# Designing a minibinder against an archaeal MarR regulator

A phenylalanine at the end of a β-strand marks this site, with a proline-rich loop just beyond it and a helical face nearby. The target is a MarR family transcriptional regulator from unclassified Euryarchaeota, possibly a single domain of it. All structures and binding outcomes here come from computation, not measurement.

Target sequence: MVVASGDHGISSEMQDLRESDREVLELLRNEPASAVGFQGLKRRLHLHPEKLSRALRRLERDDLVEKTDLGYRIGERARDLLTPTAMKPAIPSIPILQTFLPPEVDLQELATYLRGKWFGALRWYGLMETSEELTLSWLSEDDAIQIDARLRTGALSIDAHFSEAAQFPAATMAGHELFQHIAQAYGRVRMNG

Starting binder: MKIPFFVYDPELGVLGIEFIEISEFPEYGFELEKEIQLSENIVQYTLKDKYGRIVKITIYREN

Predicted starting complex, target first:
């Protein structure tokens, strides 16, 4: 690394950004998902769709944000610009459920059933895909609780992220509500196969 | 509280989905390995079967 962390013009470049651009970058930097969908960004940031679209286009042009098939994620150039000025502690995650999946489950088909859908008070947030794992995320109505469903061959995990102890019961209940919907989606995939 | 459970037999494959109580897991070969009180109303169970498969479940209980 040639650039000294935290000492170059990172604050100056951030100050040159429009407010909406900065808000998008800060959200993507601090989110556990590797990609956040357009609707997730709009809802979390409370931005008009046209304003958000223009911000994303500017950020993508400047290599500060990357558009993927699964949503938007922070670009490598922006990651270094933002991280040195903020503590980025691992957001605590609490396991709600860890279980096995039958190995013949088509993870892409199951994710297709689930993505973009709202389940009760859980609103769709985004999808992250790696070569080995799919992570689907939802937020509570007040954005205080995030529930992640992680799908791998043979395994399913549901984790909750929240910042206050008082949120623990609601997060636990939301995680189980999500699991009920995943089980129903699996039942439909199984019936078709 | 009933929890979805994927009924899977290693020889026969997927047999279905059942909604079962924590107390019913032994009928499917899962024994309680660990129980941790995370808070006054939150408990976490770890269950294991003879094949080494693990189920970990966090439950909210009202007083």
């Amino acid at each position: 690394m040639v650039v000294a962390s935290g000492d170059h013009g990172i604050s100056s470049e951030m100050q040159d950004l429009r407010e909406s651009d900065r808000e998008v970058l800060e959200l993507l930097r601090n989110e556990p998902a590797s990609a956040v969908g357009f609707q997730g960004l709009k809802r979390r940031l409370h931005l008009h769709p046209e304003k958000l679209s223009r911000a994303l286009r500017r950020l993508e042009r400047d290599d500060l944000v990357e558009k993927t098939d699964l949503g938007y994620r922070i670009g490598e150039r922006a990651r270094d610009l933002l991280t040195p000025t903020a503590m980025k502690p691992a957001i605590p995650s609490i396991p709600i459920l860890q279980t096995f999946l039958p190995p013949e489950v088509d993870l892409q088909e199951l994710a297709t059933y689930l993505r973009g859908k709202w389940f009760g008070a859980l609103r769709w947030y985004g999808l992250m895909e790696t070569s080995e794992e799919l992570t689907l995320s939802w937020l509570s109505e007040d954005d205080a609780i995030q529930i992640d469903a992680r799908l791998r061959t043979g395994a399913l995990s549901i984790d909750a992220h929240f910042s206050e102890a008082a949120q623990f019961p609601a997060a636990t209940m939301a995680g189980h509500e999500l699991f009920q919907h995943i089980a129903q989606a699996y039942g439909r995939v199984r019936m078709n196969g | 509280m009933k929890i979805p459970f994927f009924v899977y037999d290693p020889e026969l494959g997927v047999l279905g989905i059942e909604f079962i109580e924590i107390s019913e897991f032994p009928e499917y070969g899962f024994e309680l390995e660990k129980e941790i009180q995370l808070s006054e109303n939150i408990v976490q169970y770890t269950l294991k079967d003879k094949y080494g498969r693990i189920v970990k479940i966090t439950i909210y209980r009202e007083n």

Residues numbered up to 63 below belong to the binder, and those from 95 upward to the target. The binder's fifth strand pairs with the target strand leading to Phe100, while its first two strands lie against the helix carrying Phe179. Each candidate is compared with the baseline, the best design so far.

## The core and its neighbors

What happens on mutating phenylalanine 5 to tyrosine and isoleucine 57 to phenylalanine? Phe5 rests on the target's Phe100, and Ile57 grazes Ile96, Leu97 and His176. The candidate ranks worse. No reliable binding pose emerges, so crowding by the larger side chains is only a guess.

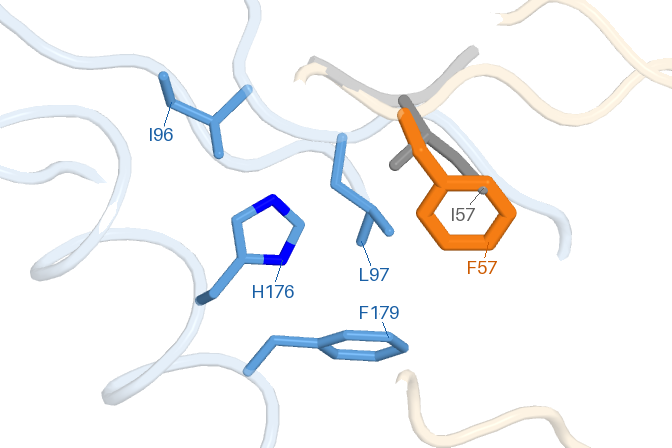
Isoleucine 57 to phenylalanine near Ile96, Leu97, His176 and Phe179, with the old side chain gray, the new one orange and target residues blue. Only one of the repeated predictions is pictured each time, with dashes for its possible hydrogen bonds; the description keeps to bonds found in a majority of the models.

How about methionine 1 to glutamine with valine 55 to threonine? Met1 lies against the target's His176, and Val55 against Phe100. Predicted binding is reduced. Gln1 finds no lasting partner, while Thr55 turns to Thr99 and hydrogen-bonds with it. Phe5 and Phe30 also leave Phe100, suggesting that the new bond poorly replaces nonpolar cover of that ring.

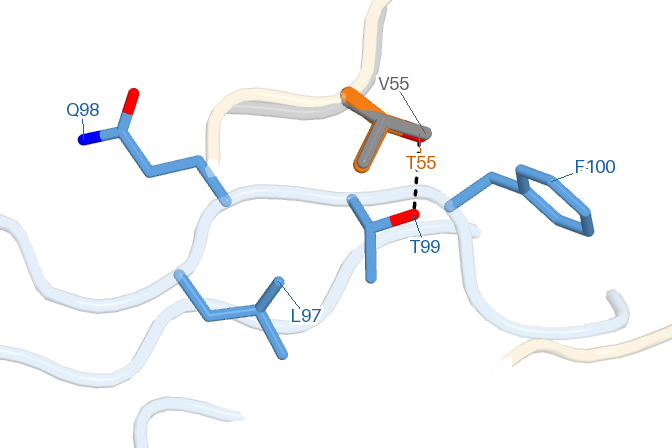
Valine 55 to threonine beside the target's Gln98, Thr99 and Phe100.

What follows from isoleucine 42 to valine and isoleucine 54 to valine? Ile42 contacts the target's Phe168 and Pro169, while Ile54 only brushes Gln98 through Phe100. The calculation disfavors the pair. Val54 stays as marginal as before, but Val42 no longer reaches Pro169, which makes it the likelier cause.

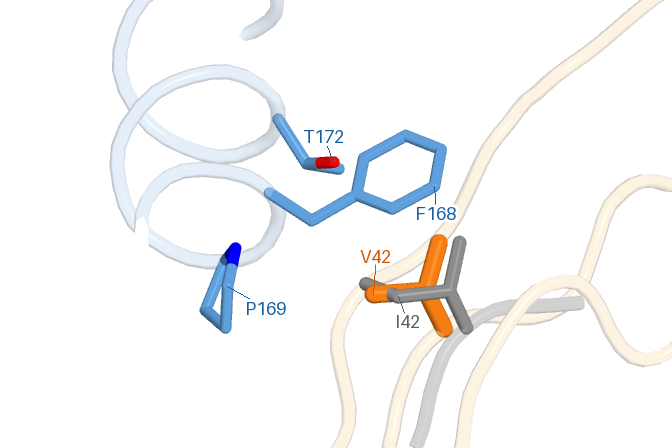
Isoleucine 42 to valine near the target's Phe168, Pro169 and Thr172.

What is the effect of proline 4 to leucine with tyrosine 60 to arginine? Pro4 sits on the target's Phe179, Gln180 and Ala183, and Tyr60 on Pro169, Thr172 and Met173. Predicted binding is essentially unchanged, and the baseline stays. Leu4 gives up Ala183, Arg60 gives up Thr172, and Lys2, Ile3 and Phe5 lose contacts. Phe6 picks up Ala183, perhaps compensating in part.

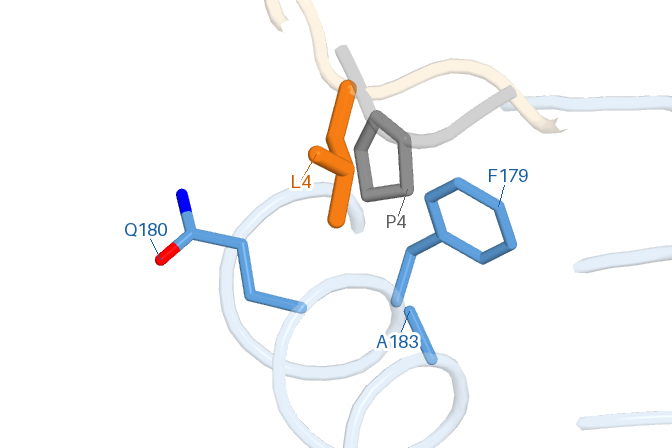
Proline 4 to leucine beside the target's Phe179, Gln180 and Ala183.

How does phenylalanine 6 to tyrosine fare? Phe6 bridges the target's loop and helix, touching Leu101, Pro102, Phe179 and Tyr186. The mutation is expected to reduce affinity. Tyr6 loses Pro102, and Lys2, Ile3 and Pro4 also shed contacts with the helix. The added hydroxyl probably fits poorly in this largely nonpolar pocket and displaces the strand.

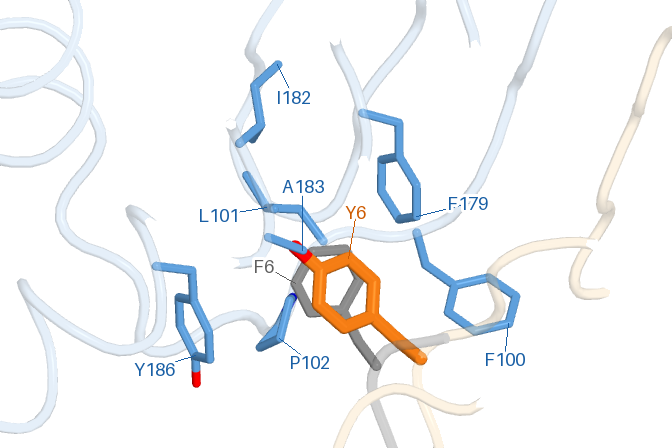
Phenylalanine 6 to tyrosine among the target's Leu101, Pro102, Phe179 and Tyr186.

## The Phe168 patch and the paired strand

What does serine 39 to glutamate do? Ser39 has no regular contact with the target. The candidate ranks about the same and is not kept. Glu39 reaches the target's Phe168, but a charged side chain presumably gains little from leaning on an aromatic ring.

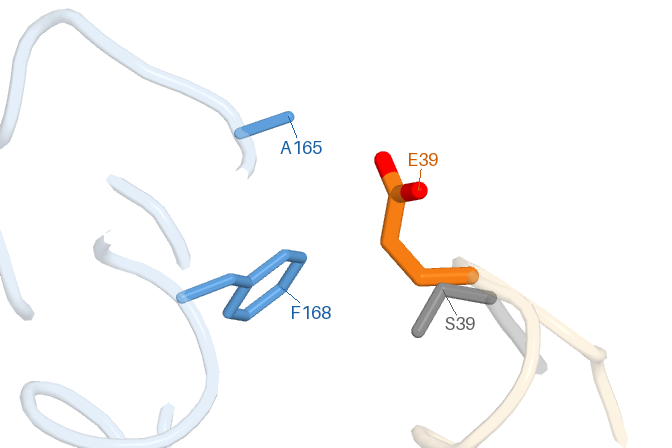
Serine 39 to glutamate near the target's Ala165 and Phe168.

And isoleucine 42 to alanine, on its own? Ile42 spans the target's Phe168 and Pro169. This mutation is expected to hurt. Ala42 keeps only Phe168, as valine did, and new contacts from Val14 to Glu104 and Thr58 to Phe168 do not make up the difference. The position seems to need enough length to reach Pro169.

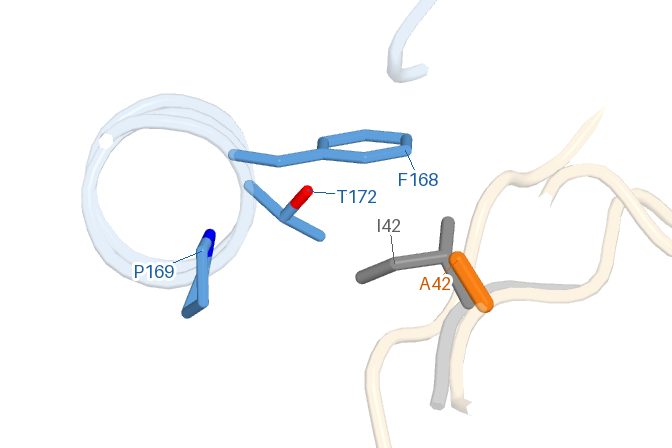
Isoleucine 42 to alanine beside the target's Phe168, Pro169 and Thr172.

What comes of lysine 56 to serine? Lys56 lies against the target's Gln98 and pairs with it backbone to backbone. The candidate ranks worse. Ser56 preserves both interactions, although Lys2 loses its backbone hydrogen bond to Gln180. The local contacts do not explain the result.

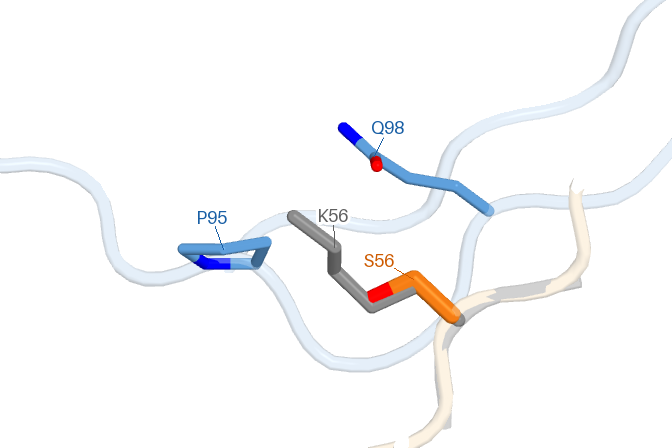
Lysine 56 to serine near the target's Pro95 and Gln98.

## Along the helical face

Where does phenylalanine 19 to tryptophan lead? Phe19 rests against Gln180 on the target's helix. Predicted binding is improved, and this candidate becomes the baseline. Trp19 settles on Ala183, whose small side chain plausibly leaves room for a broader ring. In subsequent models it also hydrogen-bonds to Gln180, which a phenylalanine side chain cannot do.

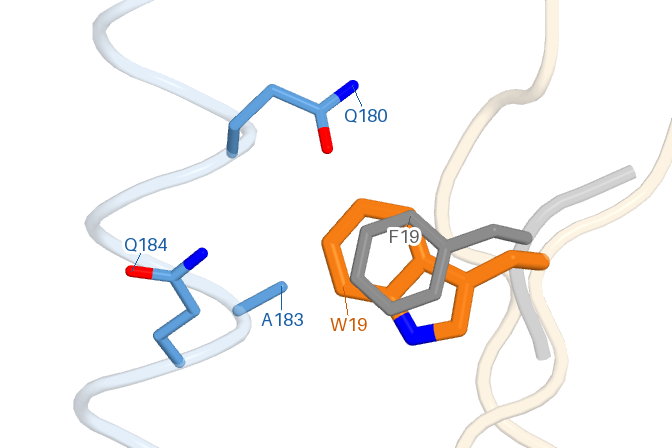
Phenylalanine 19 to tryptophan beside the target's Gln180, Ala183 and Gln184.

What about valine 14 to glutamine with isoleucine 42 to valine? Val14 touches the target's Pro102 and Glu104, and its backbone bonds to Arg190, while Ile42 covers Phe168 and Pro169. The calculation strongly disfavors the pair. No dependable pose is found. Shortening Ile42 may contribute again, but the two effects cannot be separated.

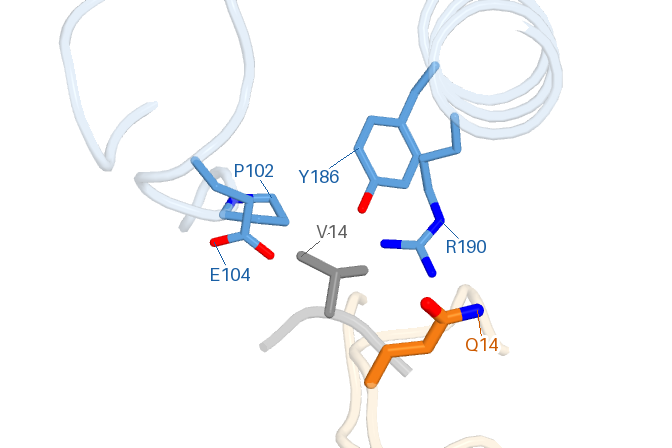
Valine 14 to glutamine near the target's Pro102, Glu104, Tyr186 and Arg190.

How do phenylalanine 6 to leucine and tyrosine 60 to threonine perform? Phe6 fills the pocket between the target's Leu101, Pro102, Phe179 and Tyr186, and Tyr60 covers Pro169, Thr172 and Met173. The candidate ranks far worse. Leu6 retains only Tyr186, Thr60 merely skims its patch, and Ile3, Pro4 and Phe5 lose contacts. Shrinking both side chains probably leaves too little nonpolar surface buried.

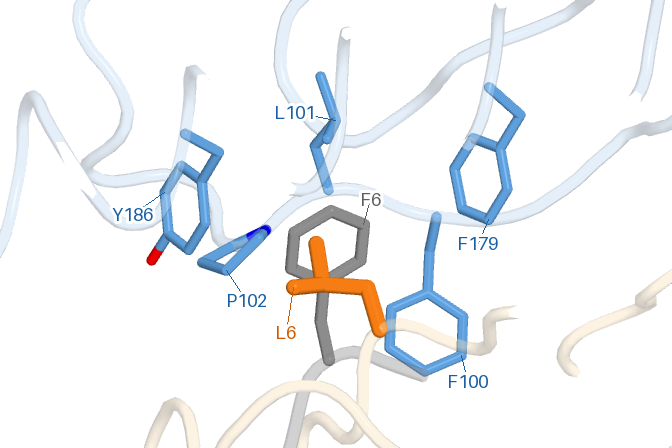
Phenylalanine 6 to leucine among the target's Leu101, Pro102, Phe179 and Tyr186.

What results from leucine 15 to aspartate with threonine 58 to valine? Leu15 hardly reaches the target's Arg190. Thr58 pairs with and rests on Ile96, and hydrogen-bonds to His176 and the Pro95 backbone. The mutations are expected to enhance affinity, and both enter the baseline. Asp15 hydrogen-bonds to Tyr186 and lies against Arg190, bonding to it through the backbone. Val58 loses the Pro95 bond, as does Gln44, but keeps the rest and adds Phe168. Tyr8 gains a bond to Glu104. An acid near arginine and a methyl near phenylalanine both make chemical sense, so either mutation could be responsible.

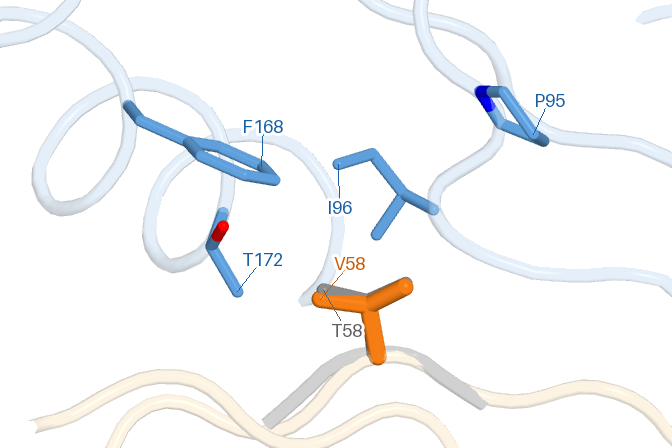
Threonine 58 to valine beside the target's Pro95, Ile96, Phe168 and Thr172.

## Across the binder's sheet

What happens with lysine 56 to glutamine and isoleucine 57 to leucine? Lys56 pairs with the target's Gln98 and lies against it, while Ile57 now sits firmly on Leu97 and His176. Predicted binding is sharply reduced. Gln56 keeps only the backbone pairing, and Leu57 just grazes Ile96 and Leu97. Phe6 trades Pro102 for Thr99, and Asp15 and Trp19 lose contacts too. Leucine suits strands less well than isoleucine and may unsettle the sheet, though neither mutation is isolated.

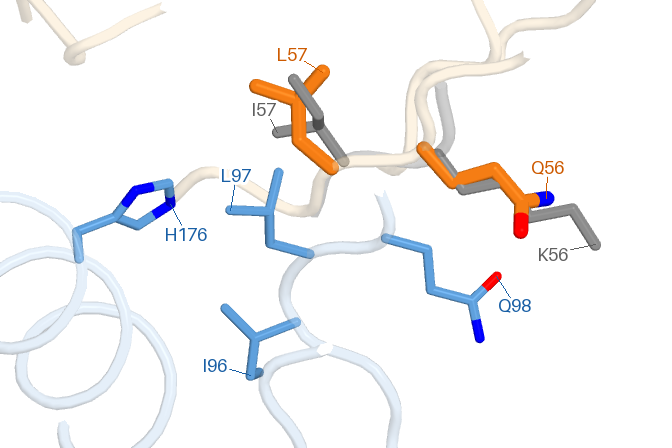
Lysine 56 to glutamine and isoleucine 57 to leucine near the target's Ile96, Leu97, Gln98 and His176.

How does valine 14 to glutamate with valine 43 to threonine turn out? Neither valine holds a steady target contact in the current baseline. The calculation favors the pair, and both are carried forward. The new residues also stay clear of the target. Elsewhere, Phe6 gains Phe100 and Tyr8 settles against Glu104, while Asp15 packs less against Arg190. Any benefit appears indirect, and the contacts do not reveal its source.

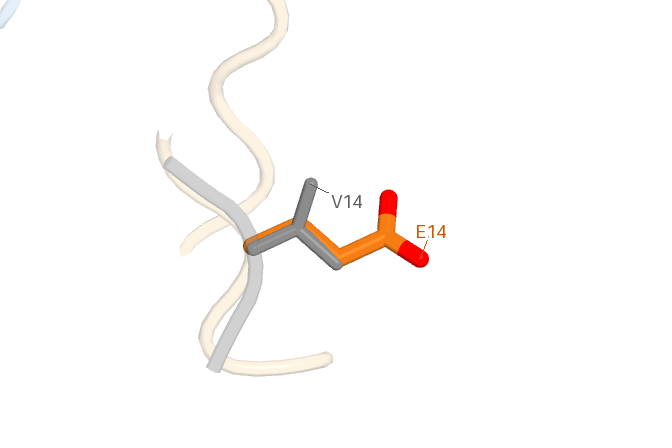
Valine 14 to glutamate, with no target residue close enough to be drawn.

What follows from proline 4 to leucine with phenylalanine 30 to tyrosine? Pro4 contacts the target's Phe179, Gln180 and Ala183, and Phe30 leans on Phe100. The pair is expected to hurt considerably. Leu4 again loses Ala183, and Tyr30 leaves the target. Phe5 and Phe6 both come off Phe100, with Phe5 moving to Leu97 and Thr99, and Ile3 replaces Met1 at His176. Since Leu4 appeared in a neutral candidate earlier, suspicion falls on Tyr30 and the uncovering of Phe100, although the baseline has changed since then.

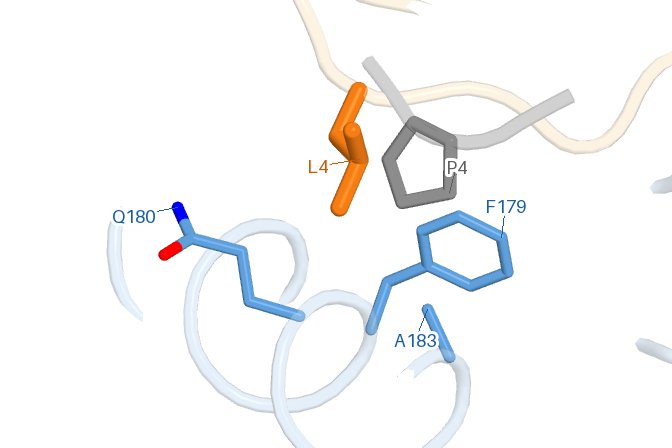
Proline 4 to leucine against the target's Phe179, Gln180 and Ala183.

What is the outcome of phenylalanine 6 to leucine with arginine 53 to histidine? Phe6 now touches the target's Phe100, Leu101, Pro102, Phe179 and Tyr186, and Arg53 lies on Phe100. The candidate ranks much worse. His53 keeps its contact, but Leu6 holds only Leu101 and Tyr186. Pro4 and Phe5 lose contacts, and Tyr8 shifts from Pro103 to Phe100. As before, leucine seems unable to fill the pocket, though His53 may share the cost.

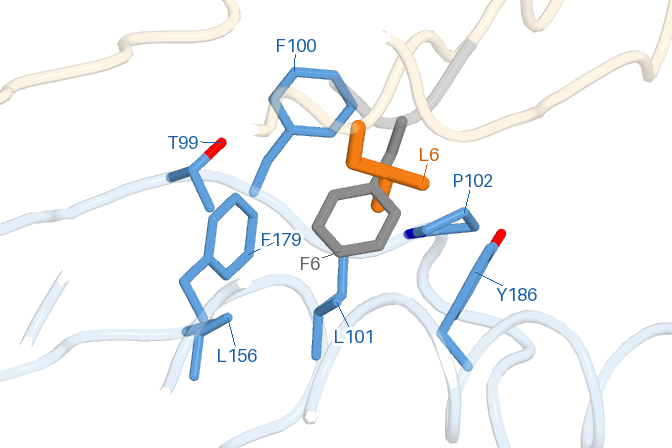
Phenylalanine 6 to leucine among the target's Phe100, Leu101, Pro102, Phe179 and Tyr186.

## What the target wants from a binder

The best design carries valine 14 to glutamate, leucine 15 to aspartate, phenylalanine 19 to tryptophan, valine 43 to threonine and threonine 58 to valine. It ranks far better than the start, and its interface is modelled with confidence.

Final binder: MKIPFFVYDPELGEDGIEWIEISEFPEYGFELEKEIQLSENITQYTLKDKYGRIVKIVIYREN

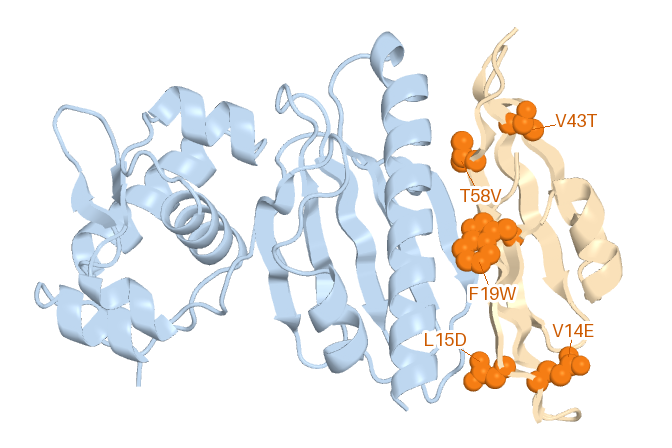
The whole final complex, with the target pale blue, the binder pale orange and side chains that differ from the start as orange spheres.

The predictions favor phenylalanine at binder position 6, between the target's loop and helix, with Phe5, Phe30 and Val55 covering the target's Phe100. They favor Lys56, Ile57 and Val58 along the paired strand, and isoleucine at 42 to span Phe168 and Pro169. Tyr60 covers the neighboring patch, where a long arginine was tolerated in one paired mutation.

On the helical face, the calculation prefers tryptophan at 19 over the target's Ala183. It also supports aspartate at 15, which forms a salt bridge with Arg190 in the final model. Asp15 and Val58 are supported only as a pair, as are Glu14 and Thr43.

The predictions argue against shortening positions 6, 42 or 56, reshaping Ile57, or adding hydroxyl groups to the nonpolar cluster around the target's Phe100 and Phe179, although several of these warnings rest on paired mutations.